Engineer: The target is the eukaryotic 13 kDa ribonucleoprotein-associated protein: MSAPNPKAFPLADANLTNQILDLVQQAGQYKQLKKGANEATKTLNRGIAEFIVLTADTEPIEILLHLPLLCEDKNVPYVFVPSKTALGRACDVTRPVIACSVTTNEARELQSQIETIKRKIETLLI

The starting antibody Fv, with its heavy (HC) and light (LC) chains each numbered sequentially, is: VH: QVQLVQSGAEVKKPGSSVKVSCKASGGSFIYDHISWVRQAPGQGLEYLGWIVPEFDIKKYNEKFKGRVTITADKSTSTAYMELSSLRSEDTAVYYCARVKRRKKRRYVDIYWGQGTMVTVSS VL: DVVMTQSPLSLPVTLGQPASISCRSSQSILYLFGKPYFYWFQQRPGQSPRRLIYKISTRASGVPDRFSGSGSGTDFTLKISRVEAEDVGVYYCMQLLQGAMTFGQGTKLEIK

Predicted structure:
Amino acid sequence: MSAPNPKAFPLADANLTNQILDLVQQAGQYKQLKKGANEATKTLNRGIAEFIVLTADTEPIEILLHLPLLCEDKNVPYVFVPSKTALGRACDVTRPVIACSVTTNEARELQSQIETIKRKIETLLI
Amino acid sequence: QVQLVQSGAEVKKPGSSVKVSCKASGGSFIYDHISWVRQAPGQGLEYLGWIVPEFDIKKYNEKFKGRVTITADKSTSTAYMELSSLRSEDTAVYYCARVKRRKKRRYVDIYWGQGTMVTVSS
Amino acid sequence: DVVMTQSPLSLPVTLGQPASISCRSSQSILYLFGKPYFYWFQQRPGQSPRRLIYKISTRASGVPDRFSGSGSGTDFTLKISRVEAEDVGVYYCMQLLQGAMTFGQGTKLEIK
Repeated sequence: MSAPNPKAFPLADANLTNQILDLVQQAGQYKQLKKGANEATKTLNRGIAEFIVLTADTEPIEILLHLPLLCEDKNVPYVFVPSKTALGRACDVTRPVIACSVTTNEARELQSQIETIKRKIETLLI
Repeated sequence: QVQLVQSGAEVKKPGSSVKVSCKASGGSFIYDHISWVRQAPGQGLEYLGWIVPEFDIKKYNEKFKGRVTITADKSTSTAYMELSSLRSEDTAVYYCARVKRRKKRRYVDIYWGQGTMVTVSS
Repeated sequence: DVVMTQSPLSLPVTLGQPASISCRSSQSILYLFGKPYFYWFQQRPGQSPRRLIYKISTRASGVPDRFSGSGSGTDFTLKISRVEAEDVGVYYCMQLLQGAMTFGQGTKLEIK
């Protein structure tokens, strides 16, 4: 694997990536997941996004870069993981997924895990 | 205000190790970076690494990977930096710095400890 | 790998006169959303570094208004409009990226 794209900031390390992908999979099971860059944008505009996951191997990466700006504006954590193929698998689809949104849920079943991941992502956003 | 209090000066022999402590008070230790920076006599500042104690998330300057170990004890609000296989060129003041994220603006306040002089001599 | 280069490394100045320190980054430090993780520190003799300027141009609390910062991209400047005796020390620029600090070499300001 070549050096990571410097525009893919912040990039999760391997351990955090695994935790994020596991939570994404669970979010899908609880209907707290929106897949794709357009759906992620909608969740940010609607104020239901908890955090946004993007992929560092998206080419051209510029198709994702409105999402960091929108996240900064909405004060929503965001993070890049290395592989759109791995994110696709975590989203339970057979194609790559370049971005996704973990959303709020009134049942709050995943809330403790979501808060932990949000705080970890926030340590990277410096 | 947030204060960082470091352990006292140390004199060490080449080949040994040193462990410097950094106790944070006056605020939450939980989500801040505790960074380590050193300054050899008459020289500039050199970054060593950081830890986020709550999550044990850490990163090292590649130059020091393998010789530096950064740890923390959340129960005592104390971070540690250990440098092994000491050489005379490791003689420096070692600083810890608390890097506190501001909620809305994604910038940081940086608070420095008082420094710990480590002298490596035969 | 980012390198921060300060100029001058030694700056003798007459009391009451202006001083200017430049810092050049080997790569642009502005990322896609304009986050300016660029800082100036002052280190007085025998003391720990003190945050002087953050976000390129914002003075830290307690820093006199004679200090100002400017710049963008790769070129940054710290100015002191009227140097006072208390300003003696070493000035460092610094970039912060994922907690990793990259410092310039330092500029030693002295009263001549």

Analyst: All structures and outcomes here are predicted rather than measured, and real binding may differ.

Engineer: What does HC R106G with LC L32G/A100S do?

Analyst: It is predicted to be neutral, so the starting design stays. LC G32 trades packing against target K7 for a backbone hydrogen bond with P6. HC G106 gives up only a glancing contact with target E72, and LC position 100 has no stable contact either way.

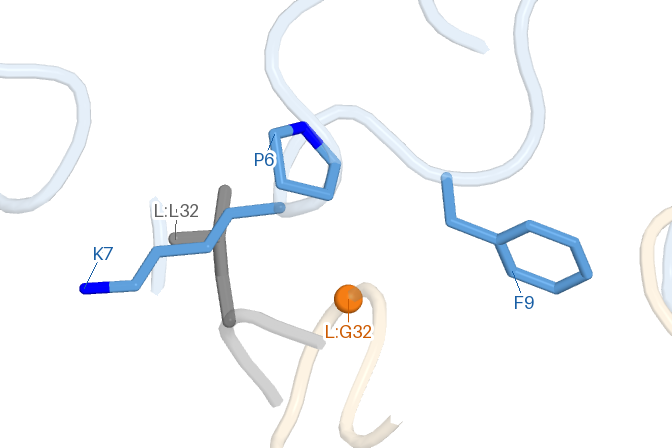
LC L32G near target P6, K7 and F9, with the old binder laid onto the new pose, the old side chain gray, the new residue orange and the target blue. These views use one predicted model apiece and draw its polar contacts as dashes; the text follows the consensus of the predictions, so the two can differ.

Engineer: And HC R101Y with LC L32I/Q98F?

Analyst: That mutant comes out behind in the prediction. Tyrosine cannot keep the salt bridge from HC R101 to target E122, and the LC edits alter residues lying against target K7 and F9. The new pose is too uncertain to identify a cause.

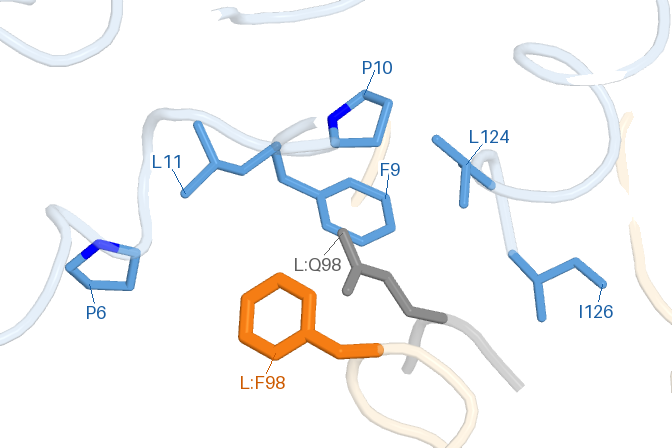
LC Q98F beside target F9, P10 and I126.

Engineer: How about HC I57Q with LC Y31L/Q98L?

Analyst: The predicted effect is strongly negative. Beforehand, HC I57 rests against target K120, while LC Q98 meets target F9 and I126. The mutant cannot be placed reliably. Both setbacks replace LC Q98, which suggests that glutamine matters there, though neither isolates it.

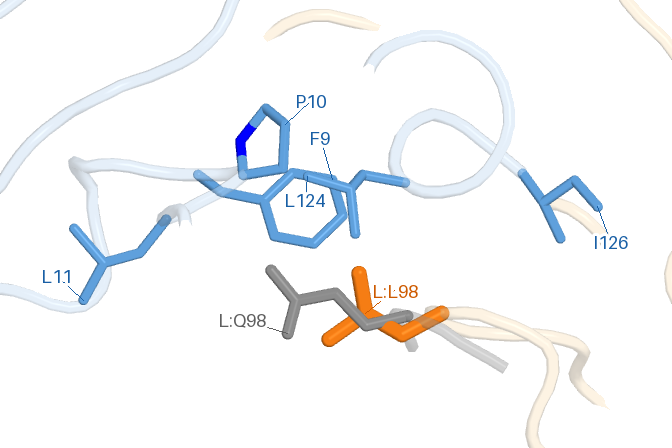
LC Q98L among target F9, L11, L124 and I126.

Engineer: What happens with HC R106G and LC K35R?

Analyst: The modelled interface neither improves nor deteriorates, and the edits are dropped. LC R35 forms a salt bridge with target E72, where lysine had no lasting contact. Meanwhile HC I57 loses target K120, which may offset the gain.

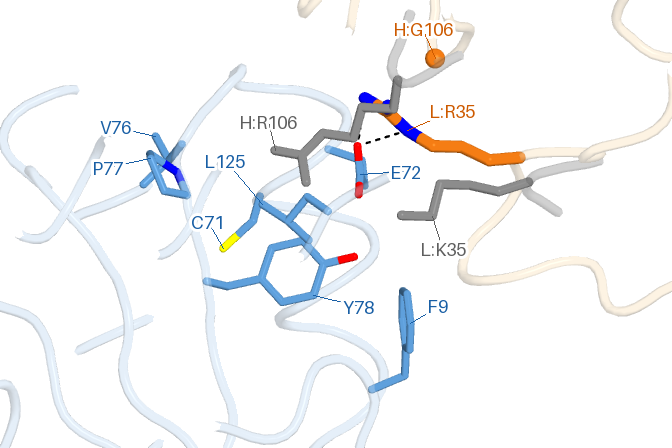
LC K35R and HC R106G around target E72, V76 and L125.

Engineer: What about HC R101K with LC Y37R?

Analyst: This comes out ahead in the prediction and becomes the current lead. HC K101, in CDR-H3, retains the salt bridge to target E122 and the packing against I126. In CDR-L1, LC R37 loses tyrosine's contact with target I126 but keeps its hydrogen bond to the L125 backbone and adds a salt bridge to E72. Arginine's ability to serve both sites plausibly helps, although the edits arrive together.

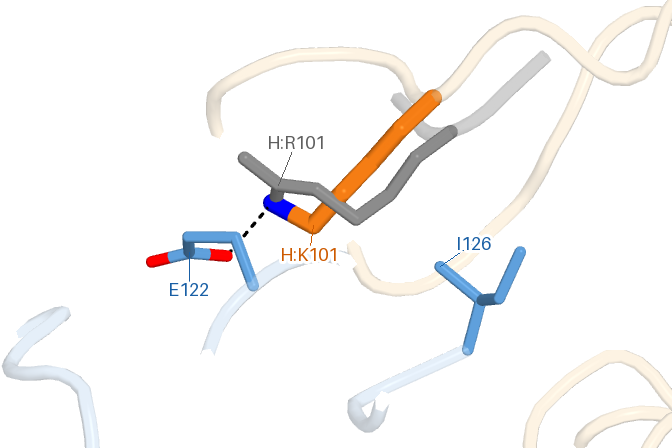
HC R101K next to target E122 and I126.

Engineer: How does HC I57T/K101R with LC R37E fare?

Analyst: It is computed to be highly unfavorable. LC E37 loses target E72 and L125, as might be expected of an acid placed near another acid. The smaller HC T57 no longer reaches target K120, and HC R101 keeps target I126 but not E122. HC H33 also loses its hydrogen bond to target T123.

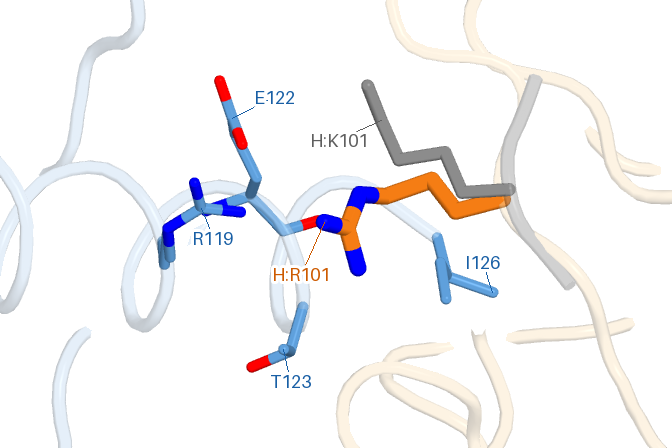
HC K101R with target E122, T123 and I126.

Engineer: And HC I57M/R105I with LC M101W?

Analyst: The modelled interface improves, making this the current lead. HC M57, in CDR-H2, reaches target L124 as well as K120, so a longer, flexible hydrophobic side chain may suit this helix face. HC I105 only brushes target N75, and LC W101 has no stable target contact. HC E54 gains a salt bridge to target R119 while HC K101 loses its own to E122, so the credit is hard to assign.

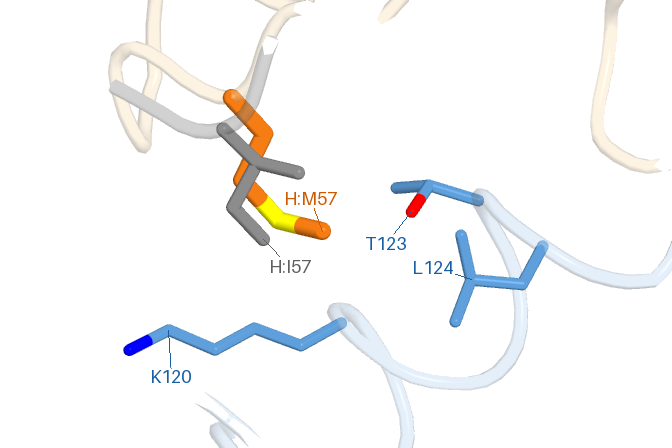
HC I57M alongside target K120, T123 and L124.

Engineer: What comes of HC W50S with LC F33W/R37Y?

Analyst: It falls far behind in the prediction. LC W33 extends from target F9 onto P68, L69 and Y78, but LC Y37 forfeits the salt bridge to target E72, and HC S50 loses tryptophan's packing against target L124. The broader aromatic contact apparently cannot compensate.

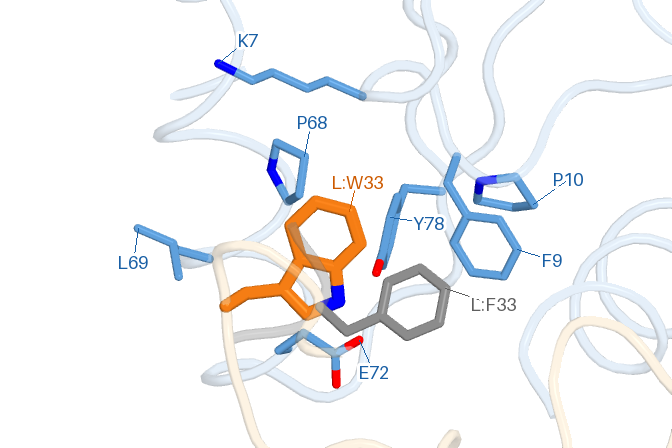
LC F33W near target F9, P68, L69 and Y78.

Engineer: What about HC K101R with LC L32F/L96N?

Analyst: That is predicted to be deleterious. LC F32 meets target K7 just as leucine does, while polar LC N96 largely gives up packing against target I126. HC R101 loses contact with target E122, and LC R37 exchanges its E72 salt bridge for contacts with target F9 and I126. Any of these losses could contribute.

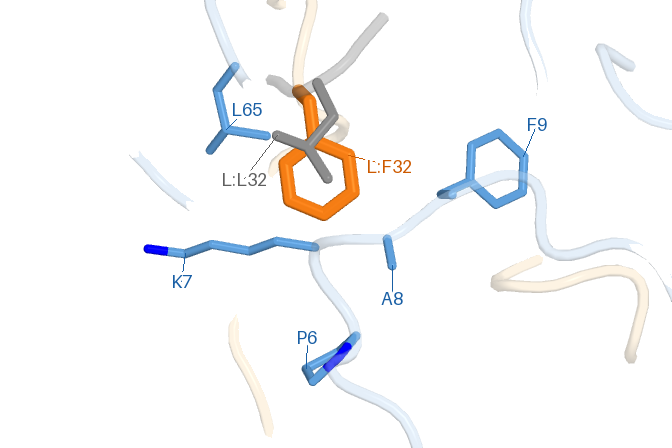
LC L32F beside target K7, F9 and L65.

Engineer: And LC F33L/G34K/R37G, all in CDR-L1?

Analyst: The predicted effect is neutral, so the current lead stays. LC L33 lets go of target F9, and LC G37 loses target E72 and L125. However, LC K34 forms a salt bridge with target D73, suggesting that another positive charge on this acidic patch can compensate.

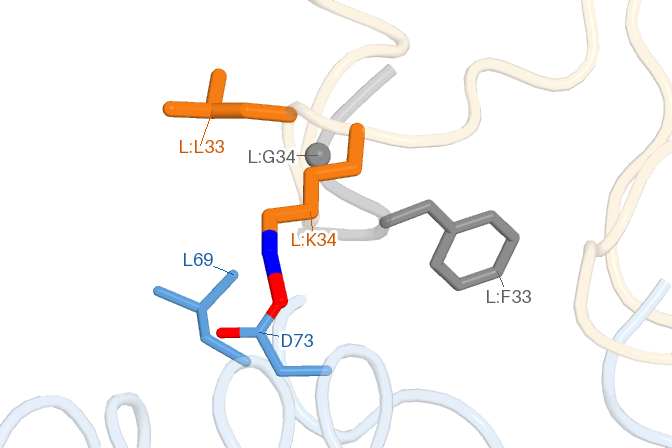
LC F33L/G34K near target L69 and D73, with the old binder laid onto the new pose.

Engineer: How does LC I29L/G34R do?

Analyst: The modelled interface deteriorates. LC R34 lies against target F9 and E72 without a salt bridge, where glycine only grazes L69. HC R106 loses its salt bridge to target E122. LC position 29 has no stable target contact before or after, so the contacts leave its role unexplained.

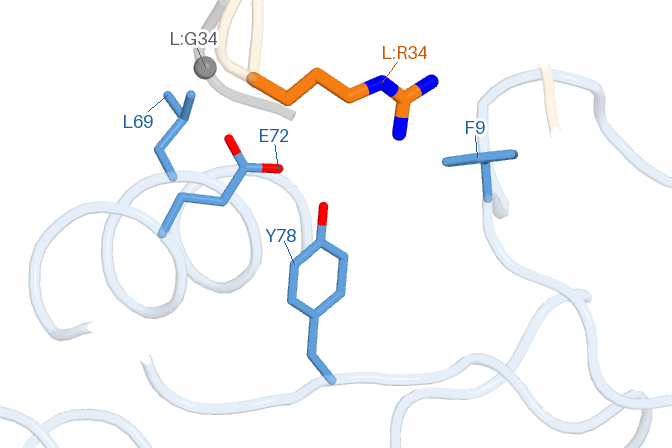
LC G34R among target F9, L69 and E72.

Engineer: What does HC R106K with LC I29V/Q98R give?

Analyst: It is computed to be unfavorable, and the pose shifts. In the current lead, HC R106 forms salt bridges with target E72 and E122. Lysine keeps neither, instead meeting the E72 backbone and N75. LC R98 exchanges glutamine's hydrogen bond to the target L11 backbone for one to P6, and loses P10 and L124.

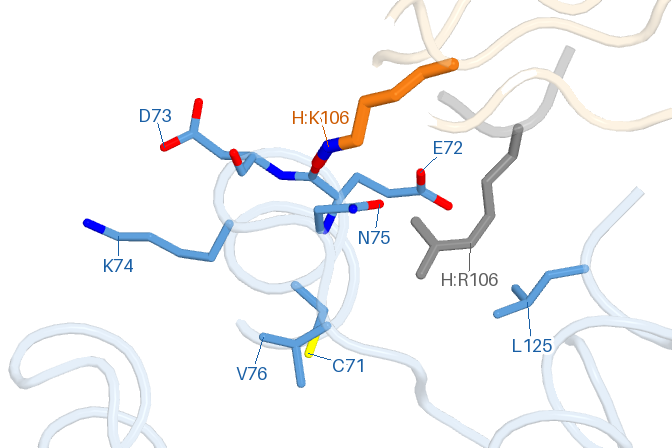
HC R106K next to target E72, N75 and V76.

Engineer: And HC R106G/Y107D with LC G34R?

Analyst: The predicted effect is positive, and this becomes the current lead. LC R34 now forms a salt bridge with target D73 and hydrogen bonds through its backbone to E72. HC G106 surrenders arginine's salt bridges, while HC D107, like tyrosine, makes no stable target contact. Since LC G34R comes out behind when paired with I29L, context seems to matter. Removing HC R106 may free the acidic patch for LC R34, but HC D107 or keeping LC I29 could also explain it.

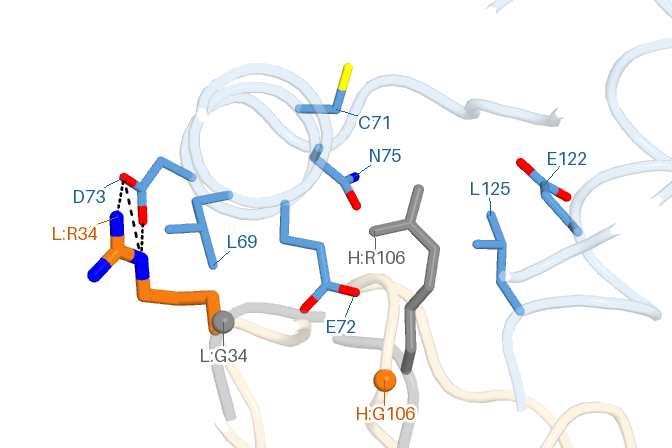
HC R106G and LC G34R around target E72, D73 and L125.

Engineer: What happens with HC V99E/K103R/K104F?

Analyst: It is predicted to be strongly deleterious, with no dependable pose. In the current lead, HC V99 sits against target I126, the HC K103 backbone hydrogen bonds to target N75, and HC K104 just skims that residue. A charge beside the hydrophobic I126 side chain is a plausible problem, but it is not isolated.

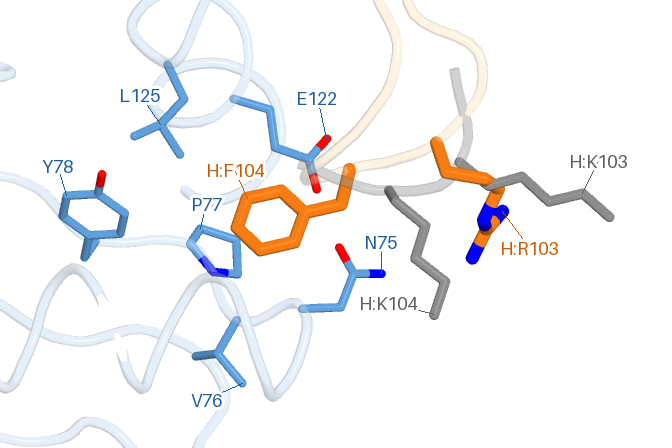
HC K103R/K104F near target N75, V76 and P77, with the mutant laid onto the earlier design's pose.

Engineer: Which design is best overall?

Analyst: The one carrying HC I57M/R101K/R105I/R106G/Y107D and LC G34R/Y37R/M101W, which comes out far ahead of the start in the prediction: VH: QVQLVQSGAEVKKPGSSVKVSCKASGGSFIYDHISWVRQAPGQGLEYLGWIVPEFDMKKYNEKFKGRVTITADKSTSTAYMELSSLRSEDTAVYYCARVKKRKKIGDVDIYWGQGTMVTVSS VL: DVVMTQSPLSLPVTLGQPASISCRSSQSILYLFRKPRFYWFQQRPGQSPRRLIYKISTRASGVPDRFSGSGSGTDFTLKISRVEAEDVGVYYCMQLLQGAWTFGQGTKLEIK

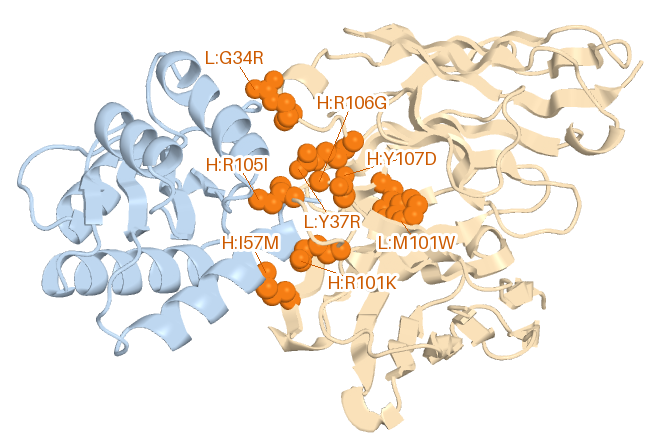
The final complex, with the target pale blue, the binder pale orange and side chains that differ from the start as orange spheres.

Engineer: What does this target want from a binder?

Analyst: The predictions favor hydrophobic cover along the target's C-terminal helix and tail. HC Y31, V52, F55 and M57 cover target R119, K120, T123 and L124, while HC V99, HC V108 and LC L96 surround target I126. HC H33 hydrogen bonds to the target T123 backbone, and HC K101 pairs with target E122.

They also favor positive side chains at LC 34 and 37 facing target D73 and E72, nonpolar LC F33 and L97 against target F9, and HC I105 along the target's N75 to P77 loop. Glutamine at LC 98 links the target's N-terminal loop and tail.

They disfavor mutants that put acids at LC 37 or HC 99, place polar residues at HC 50, HC 57 or LC 96, or replace LC Q98. Each of these preferences is inferred from combined edits.